# Side-chain replacements in a minibinder against a Mesorhizobium DUF982 protein

The target was a DUF982 domain-containing protein from Mesorhizobium.

Target sequence: MENNRFETPVTVKSATAGPNQLLRSAREASDYLLNSWPGKRSPKHREALQACHDALAGDKPAMNARRAFIAAAREVNVFVSDKAPA

Starting binder sequence: SDEELDSEEGRNYSTLGVLGALLEVLDPLRAAAKSGDRARLVRVVRAIFRRMAEESAKRNPRYSAALRRFAKSERILGEAADIVEKMFADD

The predicted pose of the binder on its target:
Amino acid sequence: MENNRFETPVTVKSATAGPNQLLRSAREASDYLLNSWPGKRSPKHREALQACHDALAGDKPAMNARRAFIAAAREVNVFVSDKAPA
Amino acid sequence: SDEELDSEEGRNYSTLGVLGALLEVLDPLRAAAKSGDRARLVRVVRAIFRRMAEESAKRNPRYSAALRRFAKSERILGEAADIVEKMFADD
């Protein structure tokens, strides 16, 4: 299960009016994709779900899920940062 | 127990189960989600979890055991059904 953690978190816009969200794992990214996603189910959204699934299953590295999630998040304008916070 | 279901491993496996179900692109799951028939949707999710448990028994017996427990938990099935309904709401 630690294999699903991101080496560096991803910051995205909150689904509510609150502060930005920090996502530290494929599970957290999955929860966002499933529960907080503002757009339609695009091919990039599906690719991110698949990559997060594979990371949680232990079949592929968490970095693959991180990259796919960022690509999907950029497409729907929820991406904020791929850098560690200060 | 509910403690096992709510552990970090339990939460990871329940998320994995929901992702697996959604990624199979199952017409019965979509039809049930859009029908407004909650009991039908829960039955379909339960059947998918049971099938996925059978498929994973050799490769990942802990995940397989978790899926079997999820299929017997009305709380977990309800949470999964809520997520599935939300995912098809925009279609």

All structures and effects on binding were computed rather than measured, with each outcome reflecting how a structure prediction model rated the interface.

## Trial 1: L16I

Predicted affinity was much lower with L16I, in helix 2 of the binder. Leu16 had rested against the target's His53, Leu56 and Ala57, whereas isoleucine reached only Leu56. The binder's Asn12 also lost contact with target Leu56, and its Thr15 with target Arg27. The two side chains are equally large and both nonpolar, so the cost probably came from shape, as isoleucine branches closer to the backbone.

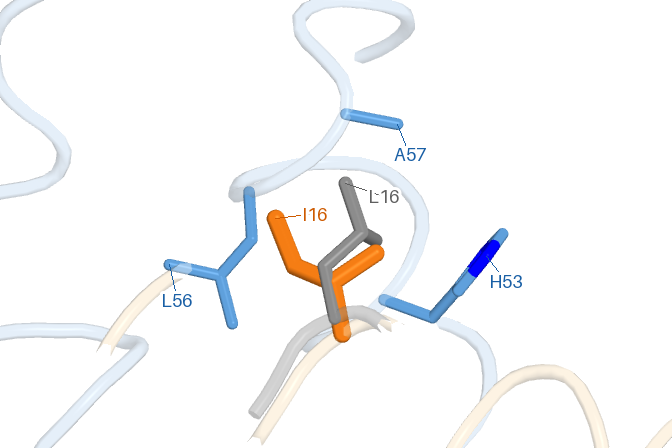
L16I, with the old side chain in gray, the new one in orange, and target residues His53, Leu56 and Ala57 in blue. The close-ups each come from a single predicted structure, whose polar contacts are dashed; some don't hold up in repeat predictions, and the text doesn't count them.

## Trial 2: N12D

The helix 2 replacement N12D was expected to reduce affinity. Asn12 had touched the target's Met1, Arg27 and Leu56 and formed a hydrogen bond with Arg27. Aspartate kept those neighbors, making a salt bridge to Arg27 and a hydrogen bond to target Asn4. Elsewhere, binder Asp91 gained a salt bridge to target Arg41, while the backbone hydrogen bond between binder Leu23 and target Arg46 disappeared. With apparent gains beside that loss, the contacts did not clearly explain the result.

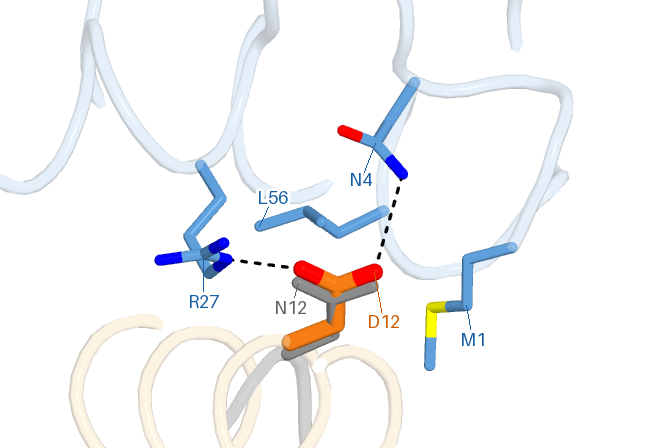
N12D with target residues Met1, Asn4, Arg27 and Leu56.

## Trial 3: L23K

L23K, further along helix 2, was far inferior to the incumbent by the score. Leu23 had nestled among the target's Arg46, Leu49, Gln50 and His53, with a backbone hydrogen bond to Arg46. Lysine retained only the contact with Gln50. It probably lacked the compact nonpolar shape this site favored, and its positive charge may have been unwelcome near Arg46.

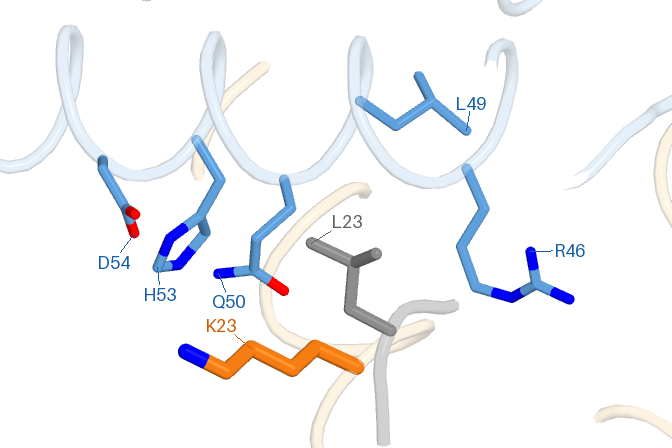
L23K beside the target's Arg46, Leu49, Gln50 and His53.

## Trial 4: L19S

With L19S, also in helix 2, predicted affinity fell sharply. Leu19 had spanned two target helices, meeting Ser30 and Leu34 on one and Leu49, Cys52 and His53 on the other. Serine touched Leu49 and hydrogen-bonded to His53, which also gained backbone hydrogen bonds with the binder's Leu16 and Gly20. These polar links apparently could not make up for the nonpolar bulk removed from the middle of the interface.

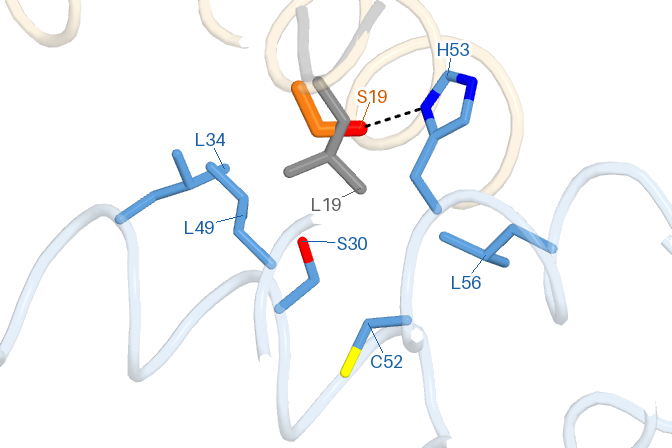
L19S among target residues Ser30, Leu34, Leu49, Cys52 and His53.

## Trial 5: L19F

Placing phenylalanine at the same position, L19F, was expected to reduce affinity greatly. The binder could no longer be placed reliably on the target, so there were no new contacts to interpret. Since phenylalanine is also hydrophobic, one plausible reading was that its rigid ring did not fit the space leucine had occupied between the target's Leu34, Leu49 and His53.

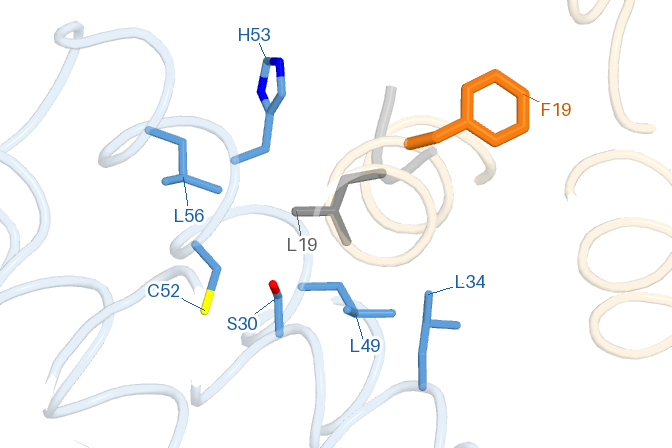
L19F with the target's Ser30, Leu34, Leu49, Cys52 and His53.

## Trial 6: L19R

By the score, L19R was far inferior to the starting design, which remained the incumbent. The model settled on no dependable binding arrangement. Arginine would have brought a long, charged side chain to the spot where leucine had met the target's Leu34 and Leu49. Together with serine and phenylalanine, it suggested that this site was selective for both size and nonpolar character.

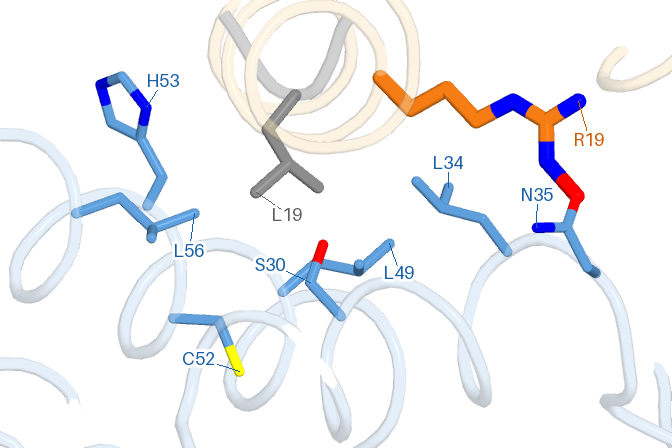
L19R and target residues Ser30, Leu34, Asn35, Leu49 and His53.

## Trial 7: L23H

L23H gave a much lower predicted affinity. Histidine formed a hydrogen bond to target Gln50 but gave up leucine's packing against Arg46, Leu49, Gln50 and His53, along with the backbone hydrogen bond to Arg46. Several of these target residues are polar, yet their carbon atoms offer surface for a leucine to cover, and that coverage seemed to matter more than the new bond.

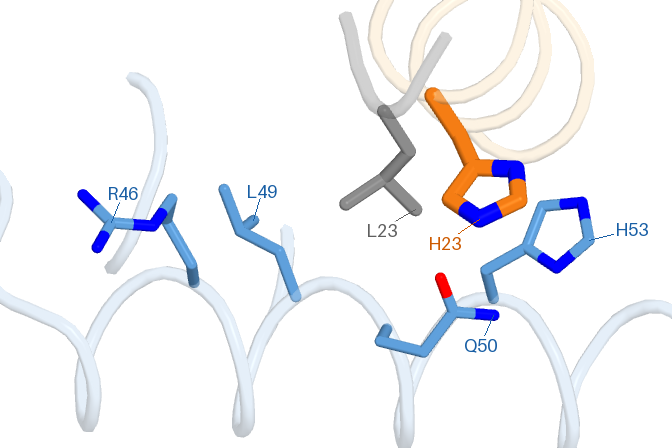
L23H next to target residues Arg46, Leu49, Gln50 and His53.

## Trial 8: M87Q

M87Q, in helix 6 of the binder, was expected to enhance affinity, and this variant became the incumbent. Met87 had lain against the target's Leu34, Arg41 and His45. Glutamine let go of His45 but stayed against Leu34, hydrogen-bonded to that residue's backbone, and made a backbone hydrogen bond with Arg41. Binder Asp91 also gained a salt bridge to target Arg41. Glutamine has roughly the reach of methionine but ends in an amide, which probably suited a site where the target's main chain was available for bonding.

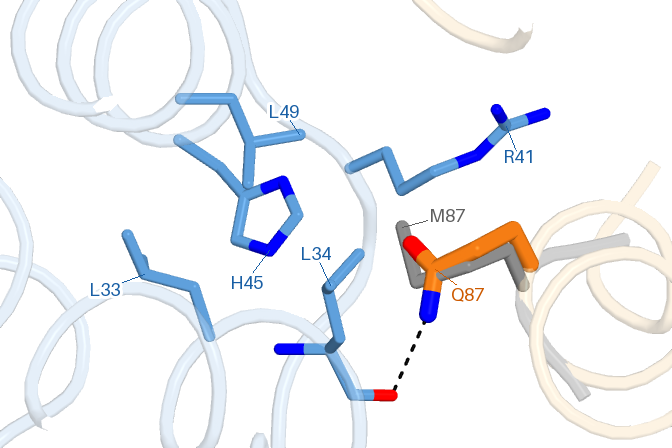
M87Q with the target's Leu33, Leu34, Arg41 and His45.

## Trial 9: R59M

Adding R59M, in helix 4, left predicted affinity far below that of the new incumbent. The binder's Arg59 had only grazed the target's Asp59, yet the methionine variant had no reliable docked position. The arginine may have contributed longer-range attraction or supported the binder's own fold, but so marginal a contact did not explain so large an effect.

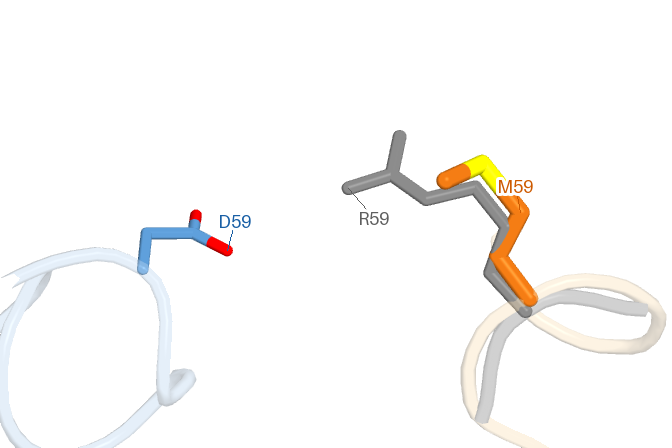
R59M near target Asp59, with the variant laid onto the earlier design's pose.

## Trial 10: Q87E

The replacement Q87E proved far inferior by the score, and Gln87 was retained. Glutamate lay against target Arg41 and formed a salt bridge with it, but lost glutamine's hydrogen bonds and its contact with target Leu34. The binder's Leu19, Lys86 and Asp91 also parted from the target's Leu34, Asn35 and Arg41, respectively. A charged glutamate side chain cannot donate a hydrogen bond to a backbone carbonyl, and it may also have competed with Asp91 for the same arginine.

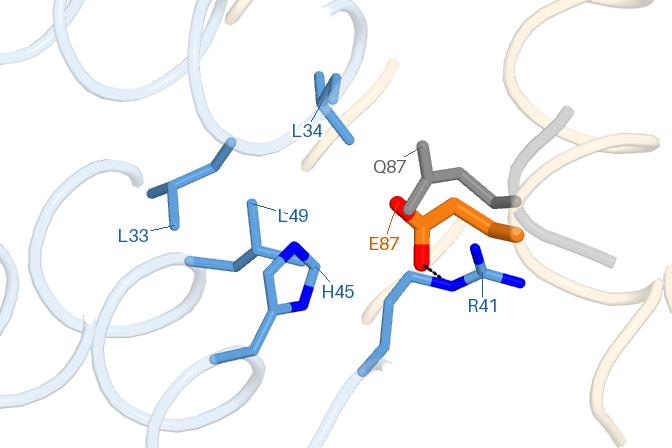
Q87E alongside target residues Leu33, Leu34, Arg41 and His45.

## Trial 11: T15L

A large reduction in affinity was predicted for T15L, in helix 2. In the incumbent, Thr15 sat against the target's Arg27 and Leu56 and hydrogen-bonded to its Asp31. With leucine, the modelled complex was too uncertain to read. Losing the hydroxyl would have removed the bond to Asp31, and the larger side chain may also have crowded the site, though the trial could not separate these effects.

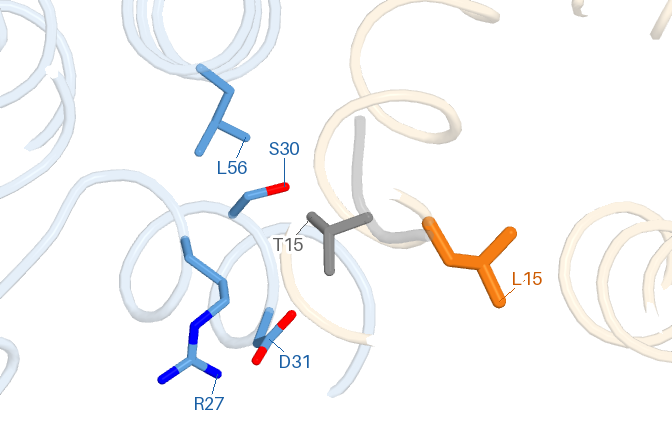
T15L with target residues Arg27, Ser30, Asp31 and Leu56.

## Trial 12: L19R

L19R, this time in the design carrying Gln87, was again expected to reduce affinity severely. The incumbent's Leu19 contacted the target's Leu34, Leu49, Cys52 and His53, while the arginine variant yielded no trustworthy complex. The change in helix 6 evidently had not made a charged residue tolerable at this central position.

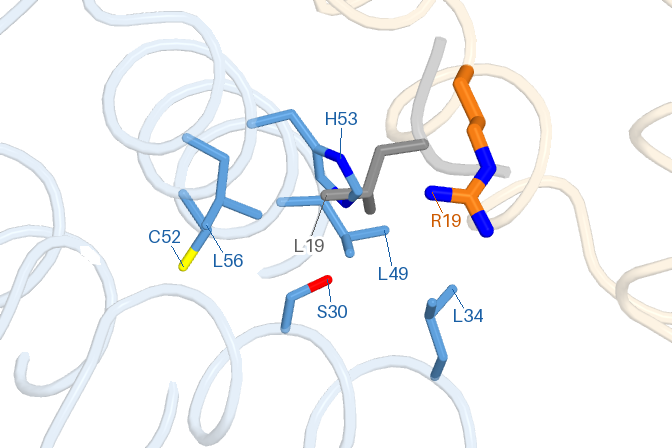
L19R amid the target's Ser30, Leu34, Leu49, Cys52 and His53.

## Trial 13: L26E

Predicted affinity was higher with L26E, in helix 3, and the replacement was carried forward alongside M87Q. Leu26 had made no consistent contact with the target, whereas glutamate formed a salt bridge with target Arg46. Binder Leu19 also regained its contact with target Ser30. The benefit probably came from adding a complementary charge at the rim of the interface, at a position with no steady target contact to sacrifice.

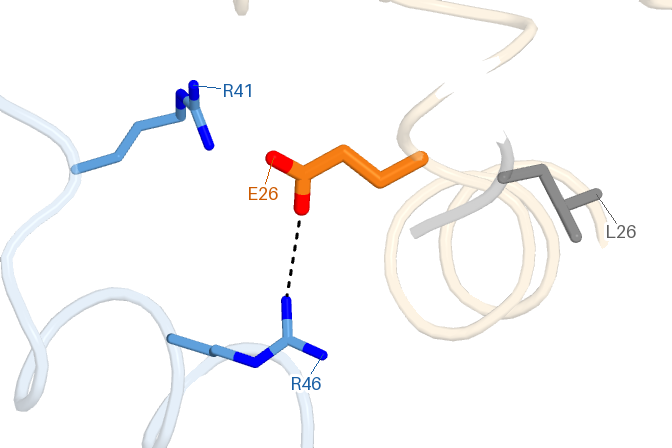
L26E with the target's Arg41 and Arg46.

## Trial 14: D91S

D91S, in the loop at the binder's C-terminus, left predicted affinity essentially unchanged, and the incumbent kept Asp91. Aspartate had formed a salt bridge with target Arg41, which serine scarcely reached. That bridge therefore seemed to contribute little, perhaps because a chain end tends to be mobile and exposed to water.

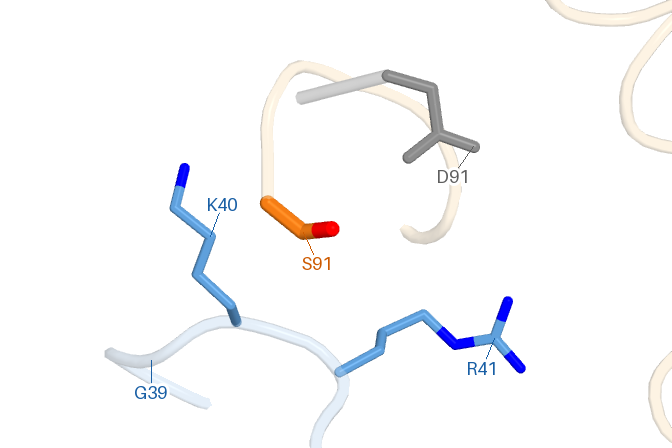
D91S near target residues Gly39, Lys40 and Arg41, with the old binder laid onto the new pose.

## Trial 15: L23Q

The L23Q variant was far inferior to the incumbent by the score. Like histidine, glutamine hydrogen-bonded to target Gln50 but lost leucine's contacts with the target's Arg46, Leu49 and His53. Lysine, histidine and glutamine had each been left with Gln50 as their only partner, which pointed to a need for nonpolar packing at binder position 23.

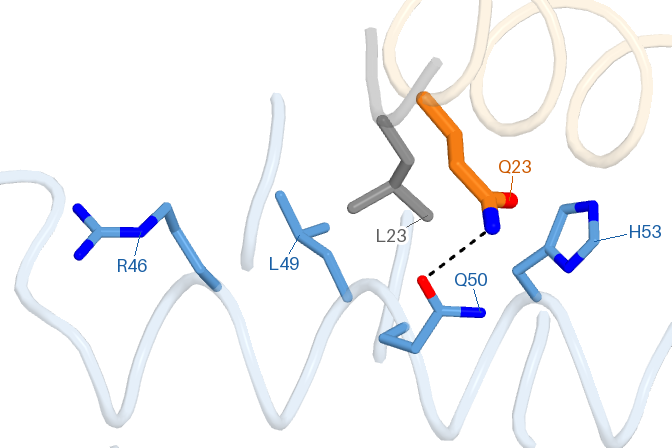
L23Q and the target's Arg46, Leu49, Gln50 and His53.

## Trial 16: I83E

I83E, in helix 6, was expected to reduce affinity by a wide margin. Ile83 had leaned on target Leu34, whereas glutamate lost that contact and only brushed target Asn35. Binder Leu19 picked up a contact with target Cys52, but this did not compensate. A carboxylate was probably a poor substitute for isoleucine as cover for the hydrophobic Leu34 side chain.

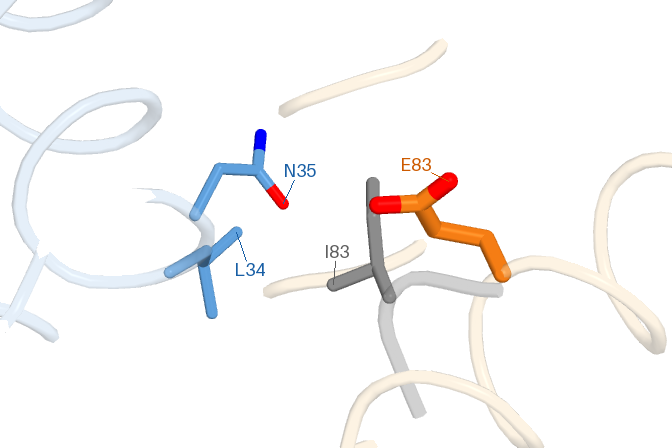
I83E beside target residues Leu34 and Asn35.

## The final design: M87Q and L26E

The best design carried M87Q and L26E. Its predicted affinity was far higher than that of the starting binder, and its interface was modelled with confidence.

Final binder sequence: SDEELDSEEGRNYSTLGVLGALLEVEDPLRAAAKSGDRARLVRVVRAIFRRMAEESAKRNPRYSAALRRFAKSERILGEAADIVEKQFADD

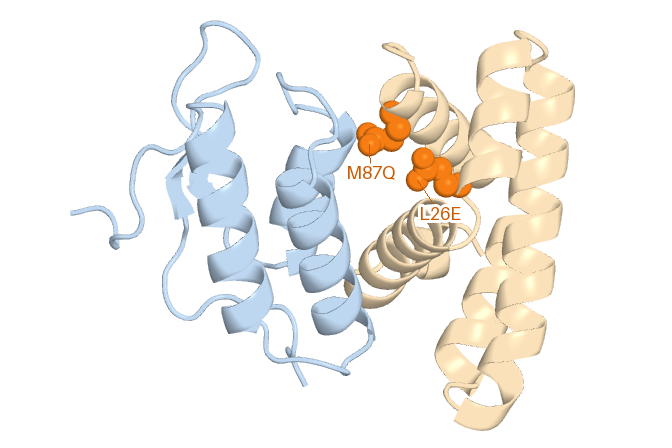
The whole final complex, with the target in pale blue, the binder in pale orange, and the side chains that differ from the start as orange spheres.

## What this target wants from a binder

The predictions favored a row of leucines on binder helix 2, with Leu16 against the target's His53, Leu56 and Ala57, Leu19 between its Leu34, Leu49 and His53, and Leu23 against its Arg46, Leu49, Gln50 and His53. Beside this row, they preferred threonine to leucine at position 15, where it bonded to target Asp31, and asparagine to aspartate at position 12, next to target Arg27. On helix 6, they favored nonpolar Ile83 against target Leu34 and a neutral amide, Gln87, able to bond to that leucine's backbone. At the rim, they rewarded an acidic side chain at position 26 facing target Arg46, while Asp91 appeared dispensable.

The predictions argued against polar or charged residues at binder positions 19, 23 and 83, and against even hydrophobic changes of shape, such as isoleucine at 16 or phenylalanine at 19. They also favored keeping binder Arg59, for reasons the contacts left unclear. Pairing an acid with a target arginine was not enough in itself, since new salt bridges at positions 12 and 87 came with lower predicted affinity. Polar contacts were favored where they added to the hydrophobic packing and left the existing hydrogen bonds in place.